Student: Which surface of the target does this binder cover?

Tutor: A patch made mostly of strands and loops on bacterial aspartate 1-decarboxylase. The binder is a 70-residue minibinder with three helices. All the structures and binding outcomes here are computed predictions, not measurements.

Student: The target sequence is: MLSVFLKAKLHHLTVTAAELNYQGSLTLDPDFMEMVGLRQFEKILVANLENGERFETYAIAGHRGSKVCCLNGATAHKGAVGDRVIVFSFCMLDEAEIESHQPRIAVFGDANAVIRRSPI

The starting binder is: NRVYRYIDEISEEIVRRMKRRRAGLGGDPAALERRDARNLEKLKQLFRRIYERYGEAEVRDFAEAQVAAA

Modelled complex:
Amino acid sequence: MLSVFLKAKLHHLTVTAAELNYQGSLTLDPDFMEMVGLRQFEKILVANLENGERFETYAIAGHRGSKVCCLNGATAHKGAVGDRVIVFSFCMLDEAEIESHQPRIAVFGDANAVIRRSPI
Amino acid sequence: NRVYRYIDEISEEIVRRMKRRRAGLGGDPAALERRDARNLEKLKQLFRRIYERYGEAEVRDFAEAQVAAA
């Protein structure tokens, strides 16, 4: 039996841009993605802390070092520049994998500065 | 204050770059203009908050990174 578990979390990213006239996705600095093992085109859940919206999309890699978090396409209706969001991805684990599983989490402060990571 | 003027100018540049990247097809021009104006206002608010909390060097670094991403 496979169960769904948290794989990756980017906690409290600030939205840096919103572009309605583009393919629906979330553009992220690849530095952020790599911190938590998130890959390009990976399915993600996004929760917006400012308006309570939750939506599914996929991640795409933006410019490295830019600290970008851009709402593209239809997701641009789900928030605004300056909003804080949480980005999740999930994995399927069998019973043998559960005990050793460690989700990768990065916590962000203002200007998308990394405050903390787990595991290191 | 010169930093607030910088914030206004760099925010406008970022939005101009995003508009230039936009695909040439479709879209209601008035709706796009309203969204661009909202994005500009929100971006200025974000940069002002960073400046007021962390100072000029931090907002310049962050804004330059957003220009590069735009």

Each step edits the best design so far, the template. The first is M18S/A69L. Binder Met18, in helix 1, rests against target Ala17, and binder Ala69, in helix 3, against target Val68. Does the pair favour or disfavour binding?

Tutor: It is predicted to disfavour binding, so the template stays. Ser18 hydrogen-bonds to target Glu19, and Leu69 touches target His63, Ser66 and Val68. Binder Arg21 replaces Arg22 in a salt bridge to target Glu19, while binder Asn39 and Tyr54 lose hydrogen bonds. Those losses may outweigh the gains.

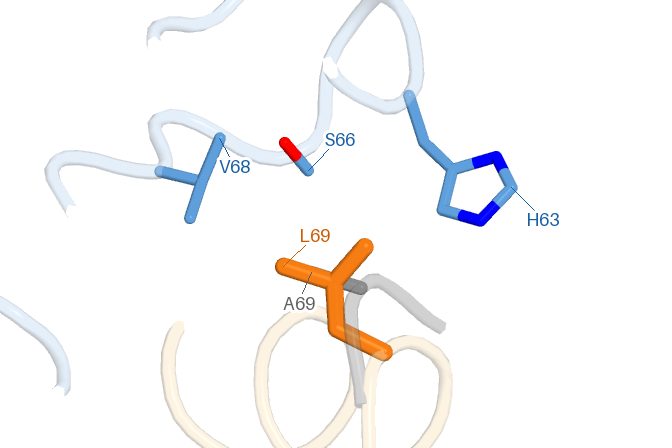
A69L beside target His63, Ser66 and Val68, with the old side chain gray, the new one orange and target residues blue. Dashes in these pictures mark polar contacts in a single prediction; the text counts only contacts that most of the models share.

Student: Next is L43F/F62I. Binder Leu43, in helix 2, touches target Val81, and binder Phe62, in helix 3, touches target Lys67 and Ala111. True or false: variant and template bind about equally?

Tutor: False; predicted binding is far worse, and the pair is dropped. The variant cannot be placed reliably on the target. Both edits stay hydrophobic, so shape probably matters at one or both sites.

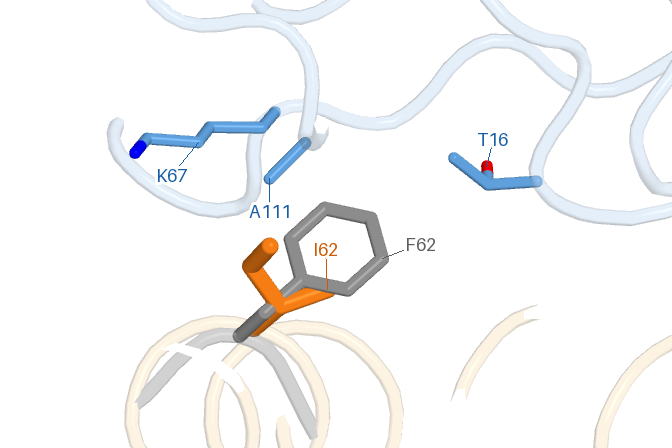
F62I, laid onto the template's pose, with target Thr16, Lys67 and Ala111.

Student: Binder Tyr54, in helix 2, lies against target Asp110 and hydrogen-bonds to it. If we swap in Y54K, does the binder hold on any differently?

Tutor: Yes, it is predicted to hold on far better, and this becomes the template. Lys54 touches Asp110 without the hydrogen bond. Binder Arg49 gains a hydrogen bond to the target's Gly82 backbone, while binder Gln66 loses one to target Thr16 and binder Ala69 leaves target Val68. Lysine suits an acidic neighbour, but the benefit may come simply from removing a bulky ring.

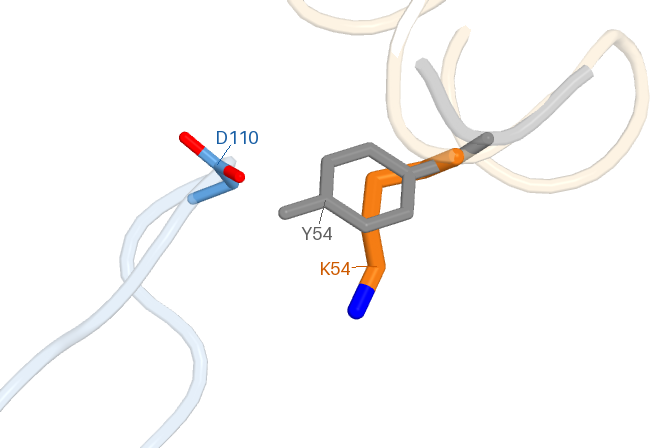
Y54K beside target Asp110.

Student: Now L32N/R35Q, both in helix 2. Binder Leu32 grazes target Asn21. Binder Arg35 touches target Leu20 and Ala76, hydrogen-bonding to the latter's backbone. Is this step favourable for binding?

Tutor: It favours predicted binding, and both edits carry forward. Asn32 hydrogen-bonds to target Asn21. Gln35 lies against target Glu19 and Leu20, bonding to Glu19 and the Leu20 backbone. Binder Leu25 also meets target Tyr22, and binder Leu46 meets target Gly82. Compact amides may fit this polar edge better, though the step doesn't separate the two edits.

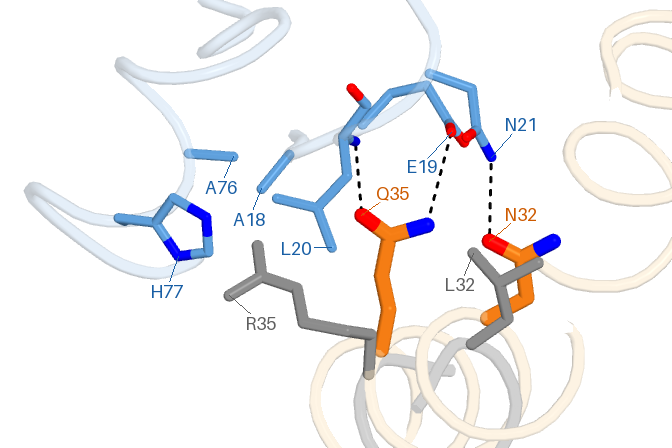
L32N/R35Q with target Ala18, Glu19, Leu20, Asn21, Ala76 and His77.

Student: N32L/K54N replaces binder Asn32, which bonds to target Asn21, and binder Lys54, which touches target Asp110. Suppose I claim it binds about as well as the template. True or false?

Tutor: True, as modelled, so the template stands. Leu32 only brushes target Glu19 and Asn21, and binder Asn54 hydrogen-bonds to target Asp110. The binder's Gly26 backbone bonds to target Asn21, while binder Arg22 and Leu25 lose contacts. Unless the edits offset each other, position 54 needs no positive charge and Asn32 is dispensable.

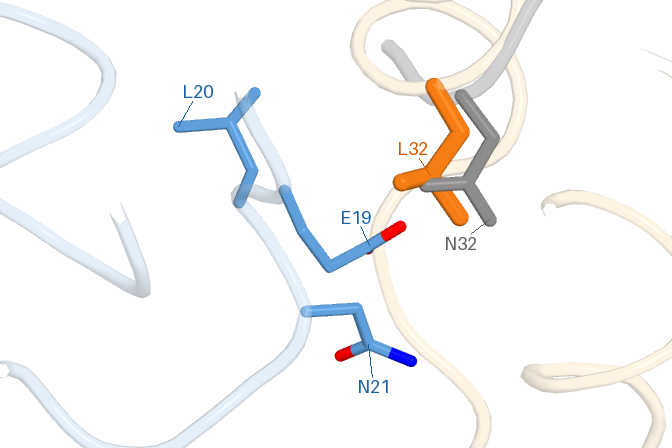
N32L with target Glu19, Leu20 and Asn21.

Student: In helix 2, binder Leu46 sits against target Thr14, Val81 and Gly82, and binder Arg49 bonds to that glycine's backbone. Does L46Q/R49S change the binder's hold?

Tutor: Yes, the predicted hold is far weaker, and neither edit is kept. No trustworthy bound arrangement emerges. A polar glutamine may fit poorly where leucine covered nonpolar surface, but losing Arg49 could contribute too.

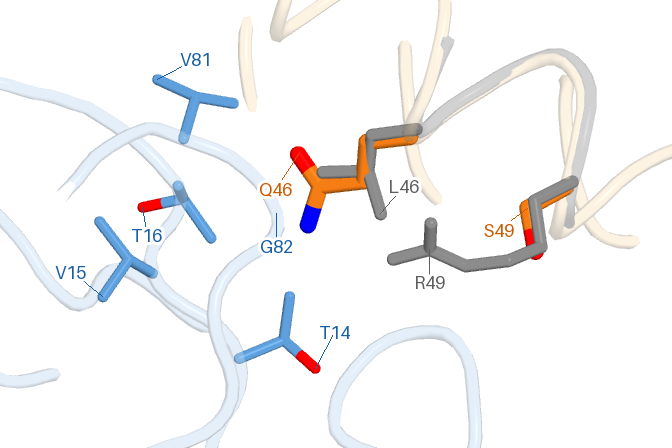
L46Q/R49S, laid onto the template's pose, with target Thr14, Val15, Thr16, Val81 and Gly82.

Student: D61E/A65G changes helix 3. Binder Asp61 has no lasting target contact, and binder Ala65 touches target Ser66. Does this help or hinder binding?

Tutor: It is predicted to help, giving a new template. Glu61 still has no steady partner, and binder Gly65 hardly reaches target Ser66. Further along, binder Gln66, Ala68 and Ala69 gain contacts with target Thr16, His63 and Val68 respectively, although binder Gln35, Leu46 and Arg49 each lose one. Removing a methyl group may let the helix end settle closer, but Glu61, which suits a helix better than aspartate, may also contribute.

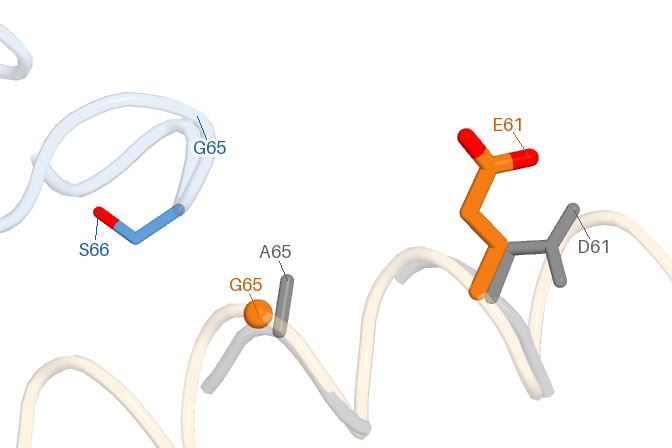
Binder edits D61E/A65G with the target's Gly65 and Ser66.

Student: Binder Arg21, in helix 1, leans on target Tyr22 and hydrogen-bonds to it. True or false: R21V and the template bind about equally?

Tutor: True in the prediction, so Arg21 stays. Val21 still lies against Tyr22 without the hydrogen bond, and binder Glu58 loses touch with target Ala111. That hydrogen bond appears to add little.

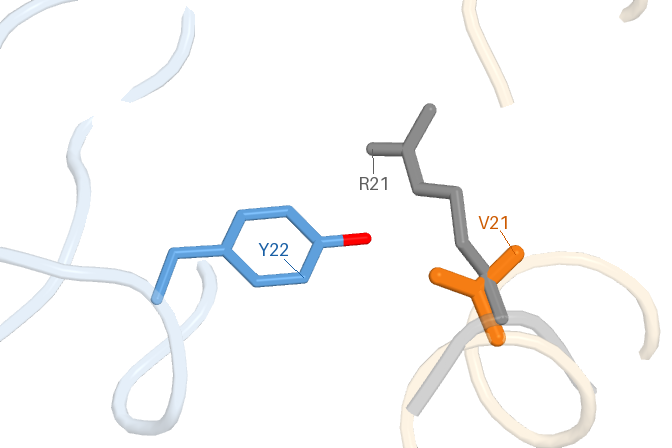
R21V beside target Tyr22.

Student: If R21Q replaces that same arginine against target Tyr22, is the hold any different?

Tutor: Not really; the computed hold is much as before, and the template is unchanged. Gln21 only skims Tyr22, suggesting that close packing from this position is optional too.

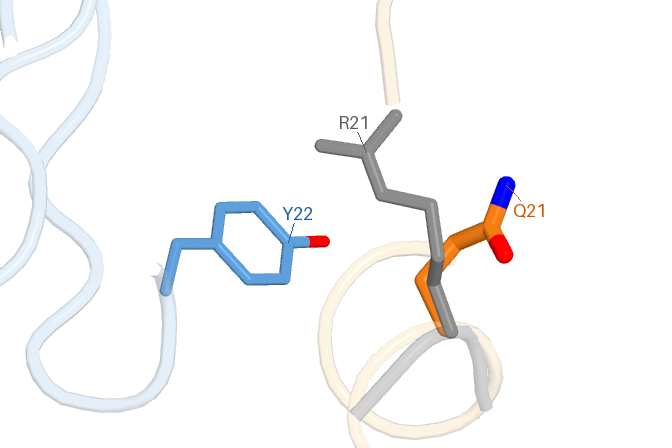
R21Q beside target Tyr22.

Student: Binder Lys42, in helix 2, touches target Val81. Does K42W favour or disfavour binding?

Tutor: It disfavours predicted binding, so Lys42 remains. Trp42 touches target Ala80 as well as Val81, and binder Arg49 regains its bond to target Gly82. These added contacts don't explain the decline; perhaps a rigid ring suits this spot less than a flexible, charged chain.

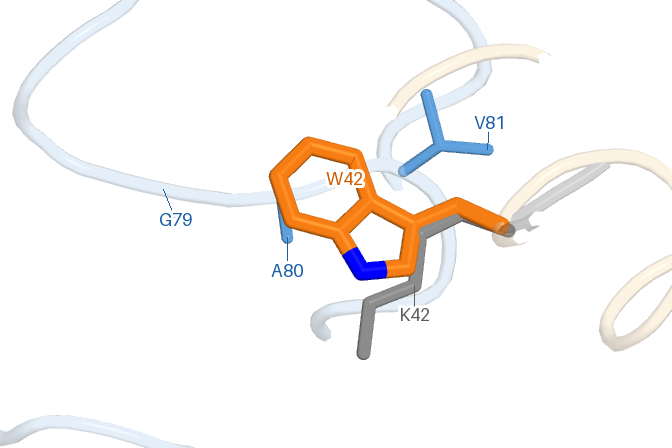
K42W with target Gly79, Ala80 and Val81.

Student: Next comes M18Y/Q35K. Binder Met18 now just brushes target Ala17, Ala18 and Glu19, while binder Gln35 rests on target Ala18 and Leu20. Is it true that variant and template bind about equally?

Tutor: True, by prediction, and neither edit is adopted. Tyr18 lies against target Ala17 and Glu19. Lys35 keeps the glutamine's packing and bonds to the target's Ala76 backbone, while binder Leu46 loses target Val81. Position 35 seems to tolerate positive charge, so any drawback of arginine there may lie in its bulkier tip.

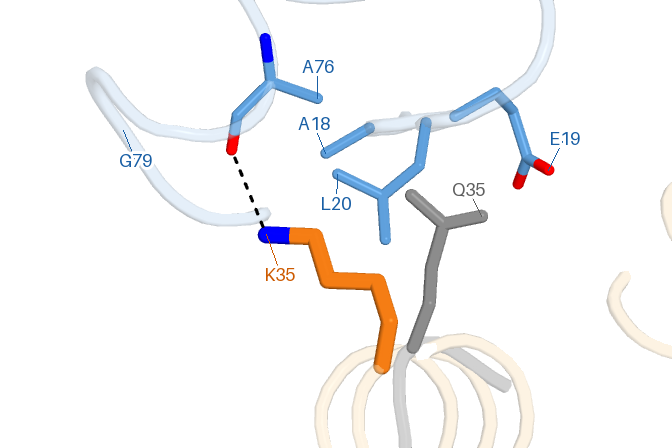
Q35K with target Ala18, Glu19, Leu20, Ala76 and Gly79.

Student: Binder Gln35 touches target Ala18 and Leu20, and binder Glu58, in helix 3, touches target Ala111. Would Q35N/E58T hold on differently?

Tutor: Not appreciably in the prediction, so we keep the template. Asn35 bonds to the target's Ala18 backbone and still touches Leu20. Thr58 scarcely reaches target Ala111, and binder Arg49 bonds to target Gly82. Small gains and losses may balance.

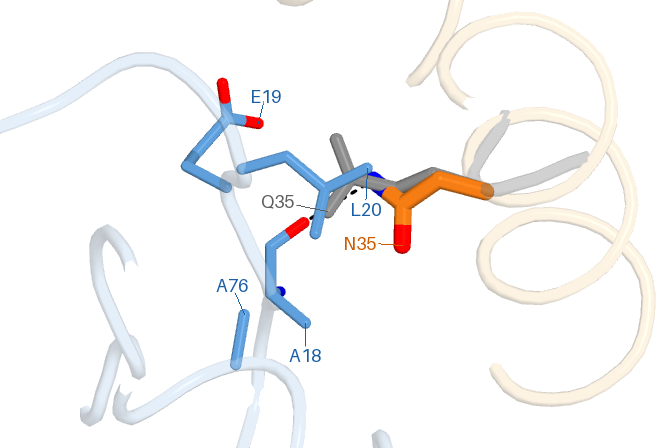
Q35N with target Ala18, Glu19, Leu20 and Ala76.

Student: Binder Ala31, in helix 2, grazes target Leu20, and binder Gly65 grazes target Ser66. Does A31H/G65Y work for or against binding?

Tutor: Against it, as modelled, and the pair is set aside. His31 finds no steady partner. Tyr65 presses on target Ser66 and Lys67, but binder Ala68 and Ala69 lose target His63 and Val68. The ring may prop the helix end away, although His31 cannot be ruled out.

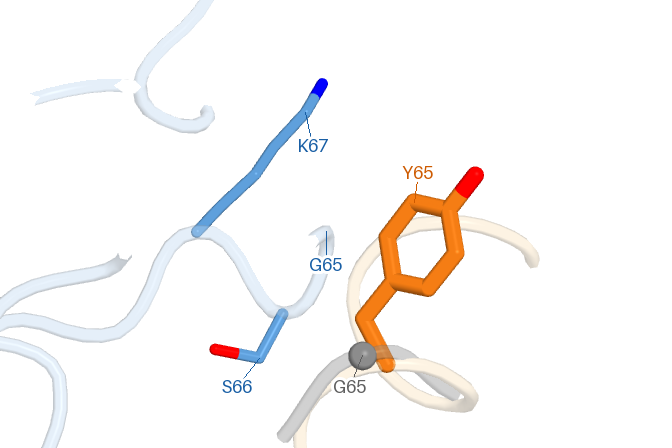
Binder edit G65Y with the target's Gly65, Ser66 and Lys67.

Student: Binder Lys54 touches target Asp110, and binder Ala68, in helix 3, touches target His63. True or false: K54R/A68N binds about like the template?

Tutor: True; expected binding is similar, and the template stays. Arg54 and Asn68 keep the same partners, so both positions seem to allow some variety.

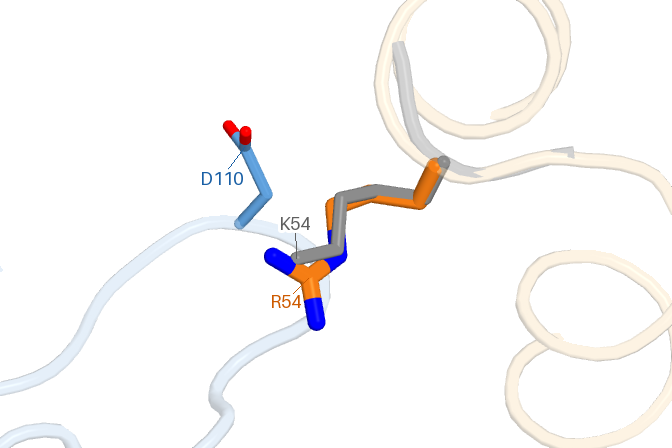
K54R beside target Asp110.

Student: Binder Leu46 rests on target Thr14 and Val81. Binder Gln66, in helix 3, lies against target Thr16 and hydrogen-bonds to it and to the target's Ser66 backbone. Does swapping in L46S/Q66H alter the hold?

Tutor: Yes, the predicted hold is far worse, so both edits are discarded. There is no dependable placement from which to read contacts. Serine may leave a hydrophobic gap, and histidine may miss glutamine's two bonds. Both polar replacements of Leu46 accompany large declines, though neither comes alone.

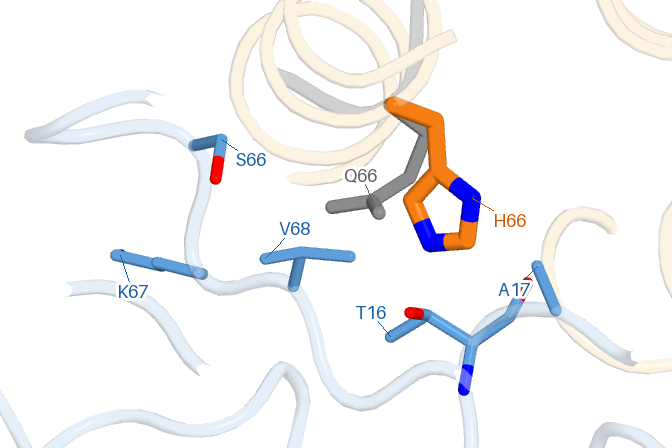
Q66H with target Thr16, Ala17, Ser66, Lys67 and Val68.

Student: Binder Leu25, in the loop after helix 1, touches target Tyr22. Does L25S favour or disfavour binding?

Tutor: It is predicted to do neither, so Leu25 stays. Binder Ser25 and the Gly26 backbone hydrogen-bond to target Asn21, which loses its bond to binder Asn32. This looks like an even trade.

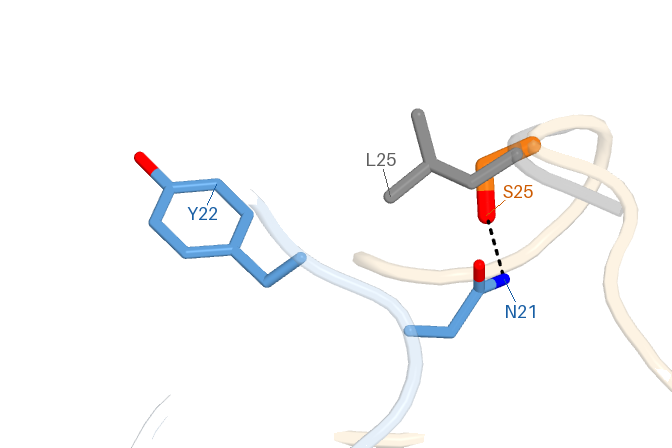
L25S with target Asn21 and Tyr22.

Student: Which design comes out best overall?

Tutor: The template carrying L32N/R35Q/Y54K/D61E/A65G. It is predicted to bind far better than the start, with a confidently modelled interface. Its sequence is: NRVYRYIDEISEEIVRRMKRRRAGLGGDPAANERQDARNLEKLKQLFRRIYERKGEAEVREFAEGQVAAA

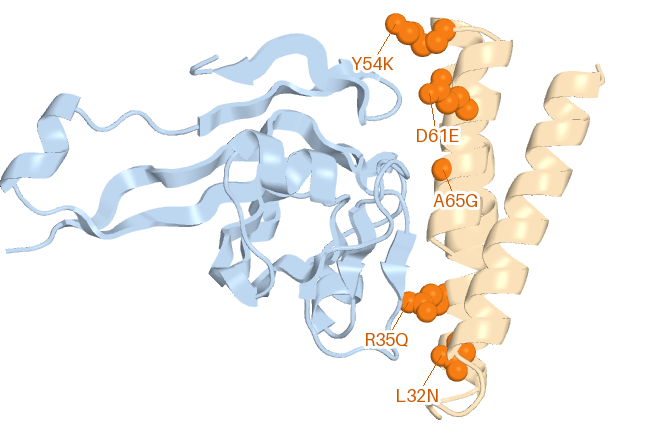
The whole final complex, with the target pale blue, the binder pale orange and side chains that differ from the start as orange spheres.

Student: So what does this target want from a binder?

Tutor: The predictions favour a hydrophobic centre: binder Leu43 and Leu46 over target Val81 and Thr14, binder Ile50 on target Ala111, and binder Phe62 against target Thr16, Lys67 and Ala111. Binder Gln66 adds hydrogen bonds to target Thr16 and Ser66. The evidence for positions 43, 46, 62 and 66 comes from paired edits.

Around that centre, binder Arg22 and Arg53 form salt bridges with target Glu19 and Asp110, and binder Asn39 bonds to the target's Ala18 backbone. Like Ile50, these are never edited, so their value is inferred from contacts alone.

The predictions also favour a polar, non-aromatic side chain at binder position 54, an amide or lysine at 35, and probably a tiny residue at 65. Positions 21 and 25 are forgiving. They argue against tyrosine at 54, tryptophan at 42 and, less certainly, a polar residue at 46, a large ring at 65 or reshaping 43 and 62 together. Extra contacts alone do not ensure better predicted binding.